# A nanobody against a DUF427 protein

A phenylalanine, set beside a proline in a loop, marks this site on the target, a DUF427 domain-containing protein from Burkholderiaceae. The site also includes several histidines and an aromatic patch of tryptophan and tyrosine. All structures and binding effects here are computed estimates that still need experimental confirmation.

Target sequence: MSDASTSEQKPGGHTIVIHENSHRVRVIHGGVTMADTQAALTLCETGLPDVVYFPREHVNMARLERSTHSSHCPFKGDASYFHLRTEDGLIENAVWSYEAPFEQVGQIKGYLAFYTSRVDRIDQTS

Starting nanobody: QVQLQESGGGLVQAGGSLRLSCAASGSIDRFHLMGWYRQAPGKEREFVAAIDIVGGTAYRDSVKGRFTISRDNAKNTVYLQMNSLKPEDTAVYYCAAHDYLTGAPTLYWGQGTQVTVSS

Folding the sequences together gives this model.
Amino acid sequence: MSDASTSEQKPGGHTIVIHENSHRVRVIHGGVTMADTQAALTLCETGLPDVVYFPREHVNMARLERSTHSSHCPFKGDASYFHLRTEDGLIENAVWSYEAPFEQVGQIKGYLAFYTSRVDRIDQTS
Amino acid sequence: QVQLQESGGGLVQAGGSLRLSCAASGSIDRFHLMGWYRQAPGKEREFVAAIDIVGGTAYRDSVKGRFTISRDNAKNTVYLQMNSLKPEDTAVYYCAAHDYLTGAPTLYWGQGTQVTVSS
């Protein structure tokens, strides 16, 4: 049963805004396209860089292996993680998702985000 | 590298108070969300409280009204004032900092400080 304390939290000065991102956004690693979409969401959060969230159907899921790692955000919920498969092995916990996010960020449910430091690049073109 | 150092734990009677401190050794401008988690023996680590850079807070329901989180950015320190303590608050308390510089939900952890509330 989820902890009721997290369901009553509201951001005081903490702001999250989610925008549709109509640009083509791709994640590239080792010459392989890991994600490619024109239907991403951009999450903007107080004091943080913007994060691109990819629809799961536009991610190369064959290159992802579900992790047992998890983390908690008091404003978004519990994050689940995936390892990224490369020809050199696994890049551990390189991808995260909120499978059951709090209502305020329900738009990102099941979307995937990539650690920018654990992939070669994330390209955004118009 | 970030290091988090907790202090202020100890043994206290039910109904008493403790104040935990967590000093960060790096610039906390890197961490826009800092907070506290706890772990009792045989249980999973659970969220207690968090505070962002502009003072927005979140609390576990069972501690609302009893615990207050605050931060002093000039001292790179986060505090947890724990009042009206109950035996079920007994746990190791961990300071956590969310490294959201890339927007990723990475956590840095302190070593923990023991809080024991006797009946």

Residues are numbered sequentially along each chain, without an antibody numbering scheme. Substitutions are always in the binder, and each design is compared with the parent sequence, the best one up to that point.

## CDR3 and the contacts around target F75

The first design is H98Y+P105I, both in CDR3. Binder H98 grazes target H72 and P74, while binder P105 rests against target A79 and W96. Compared with the parent sequence, the pair is predicted to reduce affinity. No reliable binding geometry emerges. The larger ring may crowd the interface, or the loop may need proline's rigidity.

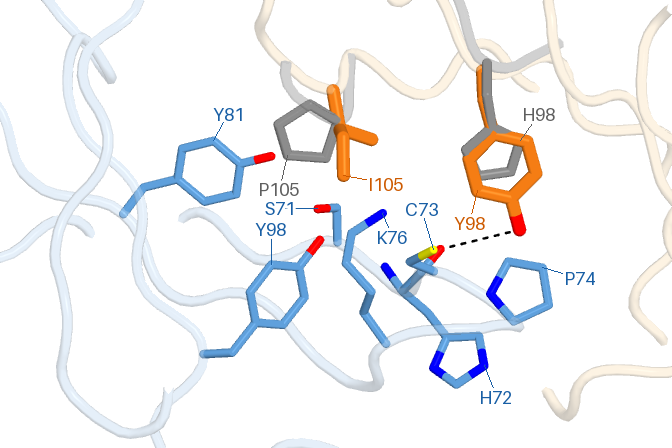
P105I and H98Y near target H72, P74 and Y81, with old side chains gray, new ones orange and target residues blue. These views use one predicted model apiece and draw its polar contacts as dashes; the discussion ignores those that don't recur across predictions.

L33E+Y59R replaces a CDR1 leucine lying against target P74 and F75, and a CDR2 tyrosine that just reaches target S5. It makes predicted binding weaker. The new contacts are uncertain, but a carboxylate beside two nonpolar rings would plausibly lose its water without gaining a partner.

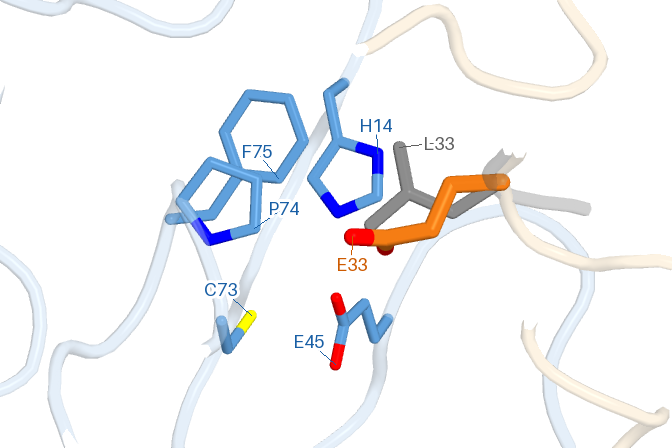
L33E, overlaid on the parent's pose, with target P74 and F75.

In D52L+P105K, the original CDR2 aspartate hydrogen-bonds to target H14, and the proline meets target A79 and W96. If these substitutions were made, binding would probably be compromised. The complex cannot be placed reliably. Leucine cannot keep the hydrogen bond and lysine brings charge to a largely nonpolar patch, so either could contribute.

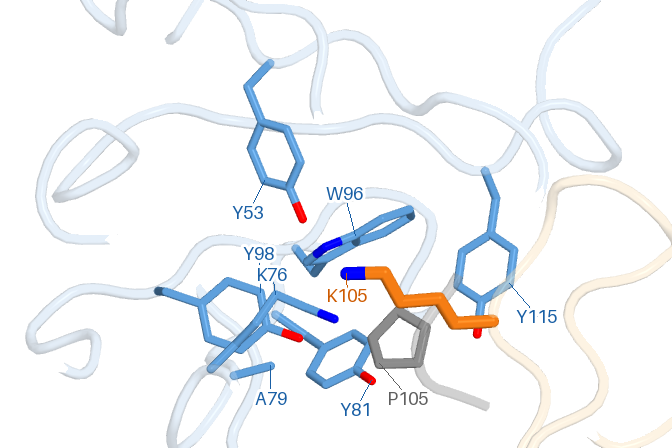
P105K, overlaid on the parent's pose, with target A79, Y81 and W96.

A58H+T106L changes a CDR2 alanine touching target F75 and a CDR3 threonine hydrogen-bonded to target Y115. It is predicted to lower affinity relative to the parent sequence. Without a dependable structure, the lost hydroxyl and a poorly fitting histidine ring both remain possible causes.

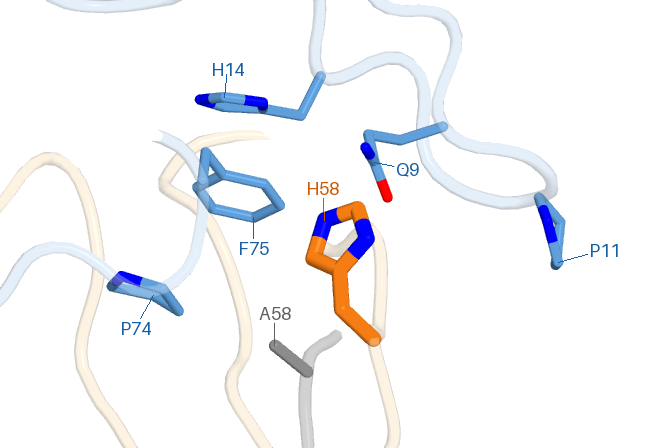
A58H with target H14, P74 and F75.

H98S+P105E returns to the histidine near target H72 and P74 and the proline against target A79 and W96. The pair makes modelled binding weaker. Its geometry is unresolved, though glutamate seems a poor substitute for a nonpolar ring beside tryptophan.

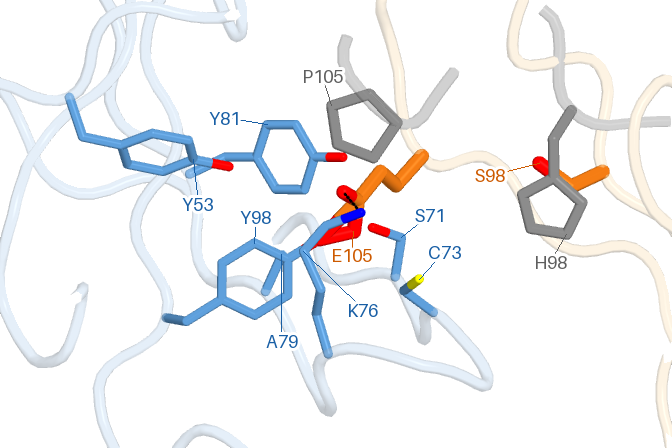
P105E and H98S with target S71, C73, A79 and Y81.

P105V+L107V alters the same proline and a CDR3 leucine that brushes target S71 and H72. With both valines in place, binding would probably suffer, so the starting nanobody remains the parent sequence. No trustworthy pose is available. Both positions stay nonpolar, which suggests that side-chain reach or backbone shape matters here too.

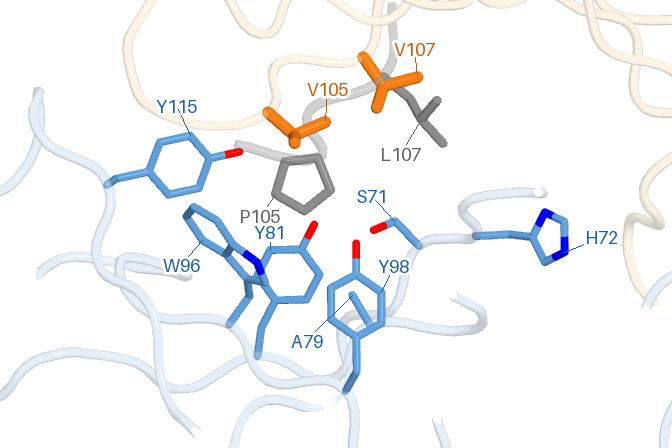
P105V and L107V, overlaid on the parent's pose, with target S71, H72, A79 and W96.

## CDR3 beside target L48 and P49

Y100L replaces a CDR3 tyrosine in light contact with target L48 and P49. Compared with the parent sequence, it is predicted to enhance affinity, and it is carried forward. The leucine only skims target G47, L48 and P49, but binder L107 now settles against target S71 and H72. The benefit may therefore be indirect, with the smaller residue letting CDR3 seat more closely.

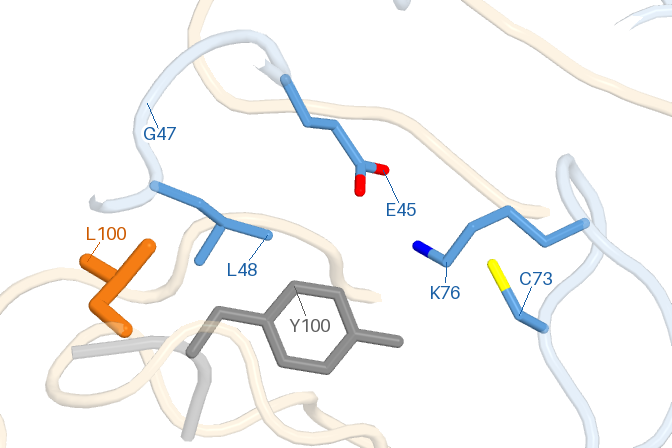
Y100L with target E45, G47 and L48.

Next is G103I+P105T. Binder G103 lies at the edge of contact with target L48, P49, V51 and W96. In the current parent, binder P105 adds backbone hydrogen bonds with target S71 and Y81 to its contacts with A79 and W96. The pair makes predicted binding much weaker. No clear pose results. Isoleucine may not fit where glycine sits, and replacing both glycine and proline could reshape the loop.

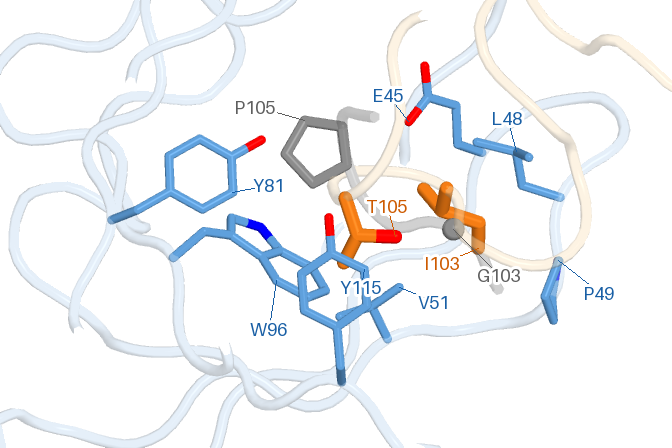
P105T and G103I, overlaid on the parent's pose, with target L48, V51, Y81 and W96.

## The target P74–F75 loop and its surroundings

A58K+T106H replaces the alanine against target F75 and the threonine bonded to target Y115. If these substitutions were made, binding would probably improve, and both enter the parent sequence. Binder K58 lies along target P74 and F75 and hydrogen-bonds to the P74 backbone. Binder H106 makes a backbone hydrogen bond to target Y81, while binder P105 loses its own to that residue. Lysine plausibly suits the loop because its hydrocarbon stem can cover the rings while its amine reaches a carbonyl, although this design cannot separate the two substitutions.

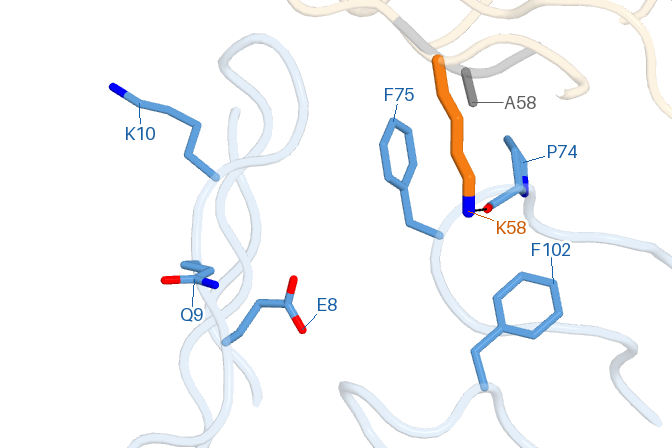
A58K with target P74, F75 and F102.

L33P+D99E changes the leucine covering target P74 and F75 and a CDR3 aspartate that grazes target L48. It is predicted to reduce affinity greatly against the parent sequence. Binder P33 keeps contact with target F75 but loses P74, and binder E99 finds no lasting partner. Reduced coverage of the loop is a likely factor, and proline may also distort the CDR1 backbone.

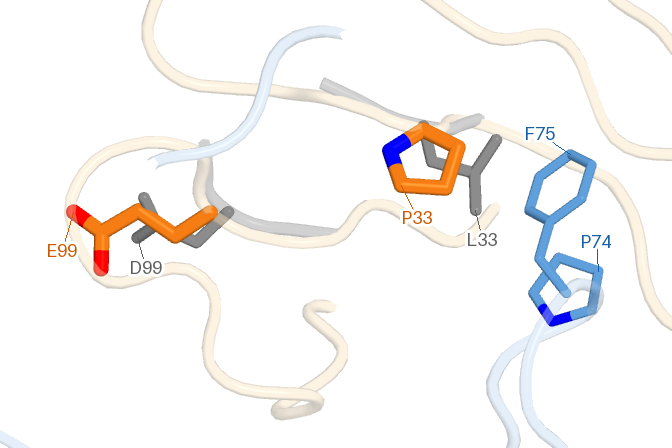
L33P and D99E with target P74 and F75.

K58F+T102I exchanges the lysine on target P74 and F75, together with a CDR3 threonine lightly touching target P49, V51 and Y115. It makes computed binding far weaker. The new contacts cannot be assigned reliably. Phenylalanine cannot supply lysine's hydrogen bond to the target backbone, and isoleucine may be too bulky for its position.

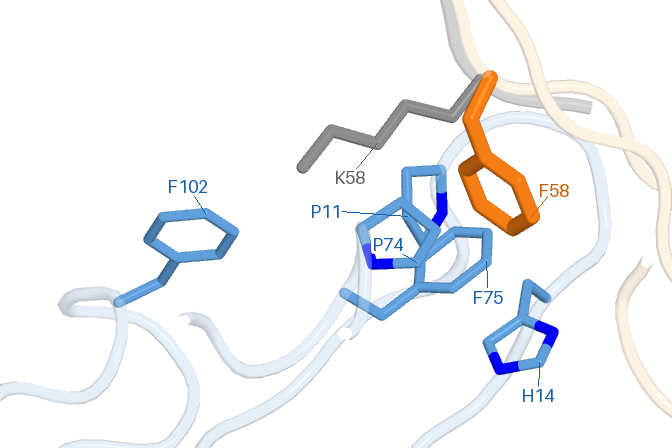
K58F, overlaid on the parent's pose, with target H14, P74 and F75.

## Binder histidines facing target T46 and H72

H32F+I53L spans CDR1 and CDR2. Binder H32 hydrogen-bonds to the backbone of target T46 and leans on G47 and L48, while binder I53 only brushes target G47. With these substitutions, binding would probably be severely compromised. The pose is uncertain. Phenylalanine keeps a ring but lacks histidine's hydrogen-bonding nitrogens, a plausible cost, though the leucine may contribute as well.

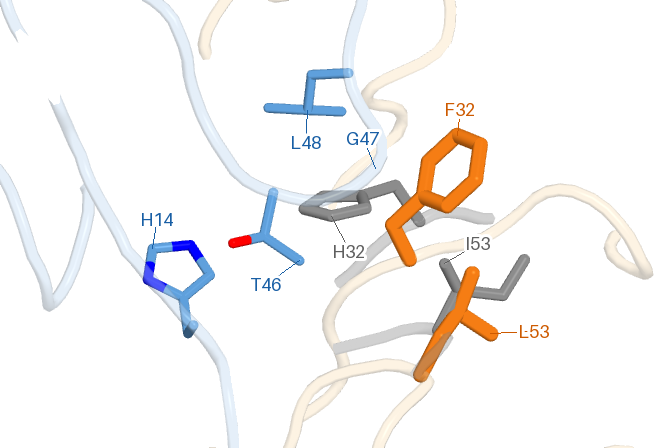
H32F and I53L with target T46, G47 and L48.

H98Q+A104G changes a CDR3 histidine that hydrogen-bonds to the backbone of target H72 and contacts C73, and an alanine set against target W96 and Y115. It is predicted to enhance affinity greatly and becomes the parent sequence. Both new residues make only faint contact, Q98 with target L48 and G104 with target W96 and Y115.

The gains appear elsewhere. Binder framework residue Y37 hydrogen-bonds to the backbone of target H72, binder P105 presses against target Y81, and the backbone of binder H106 bonds to target Y115. Trimming these side chains may let their neighbours fit better.

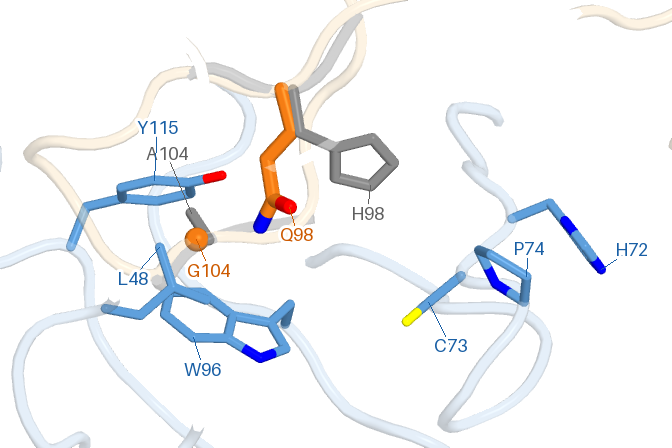
A104G and H98Q with target L48, H72, W96 and Y115.

## CDR2 and the surface around target H14

Y59A removes a CDR2 ring that has no persistent target contact in the parent sequence. It leaves predicted binding about the same, and the parent keeps Y59. Alanine makes no steady contact either, consistent with a position outside the working interface.

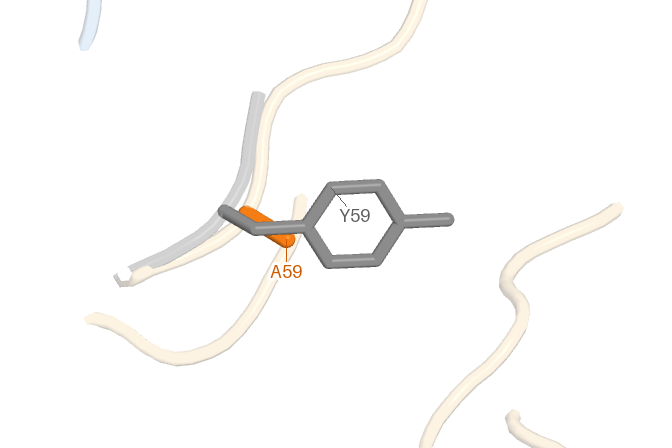
Y59A, with no target residue close enough to be drawn.

D52T+L100N replaces the aspartate hydrogen-bonded to target H14 and the leucine skimming target G47, L48 and P49. If both substitutions were made, binding would probably improve, and they are kept. Binder T52 nestles against target H14 and F75, while binder N100 retains the leucine's light contacts. Binder V54 gains contact with target H14, binder H32 moves its hydrogen bond from the target T46 backbone to E45, and binder H106 loses one to target H69. Threonine's methyl group may suit the two rings better than a carboxylate does, but its effect is not isolated from the asparagine's.

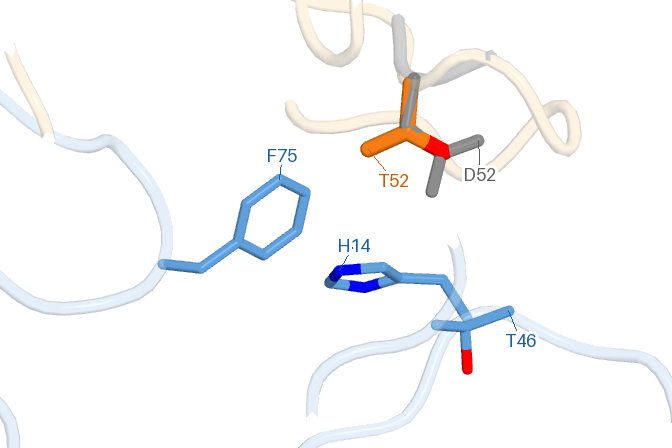
D52T with target H14, T46 and F75.

## The whole interface

The best design overall is the starting nanobody with D52T+A58K+H98Q+Y100N+A104G+T106H. It is predicted to bind far better than the start, and its interface is modelled with confidence.

Final sequence: QVQLQESGGGLVQAGGSLRLSCAASGSIDRFHLMGWYRQAPGKEREFVAAITIVGGTKYRDSVKGRFTISRDNAKNTVYLQMNSLKPEDTAVYYCAAQDNLTGGPHLYWGQGTQVTVSS

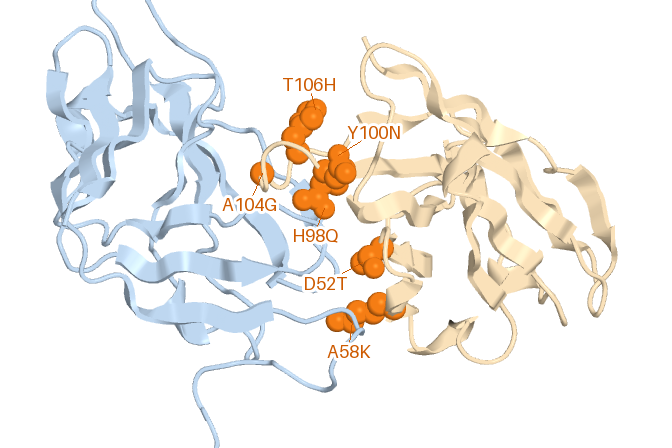
The whole final complex, with the target pale blue, the binder pale orange and side chains that differ from the start as orange spheres.

Around target H72, P74 and F75, the predictions favor nonpolar cover combined with hydrogen bonds to the backbone. Binder L33 and framework F47 supply cover, while Y37 and K58 supply both. Near target H14, they favor compact branched residues, binder T52 and V54. Beside target E45 and L48, they favor a ring that can hydrogen-bond, binder H32.

At target A79, Y81, W96 and Y115, the favored CDR3 fits closely through T102, P105 and the backbone of H106, with glutamine at binder position 98 and glycine at 103 and 104. Binder positions 59 and 100 do not appear to need an aromatic ring.

Every design replacing binder P105 or L33 has weaker predicted binding, as do those with phenylalanine at 32 or 58 or isoleucine at 103. Each also carries a second substitution, so the individual effects remain inferred, but the predictions favor avoiding these changes.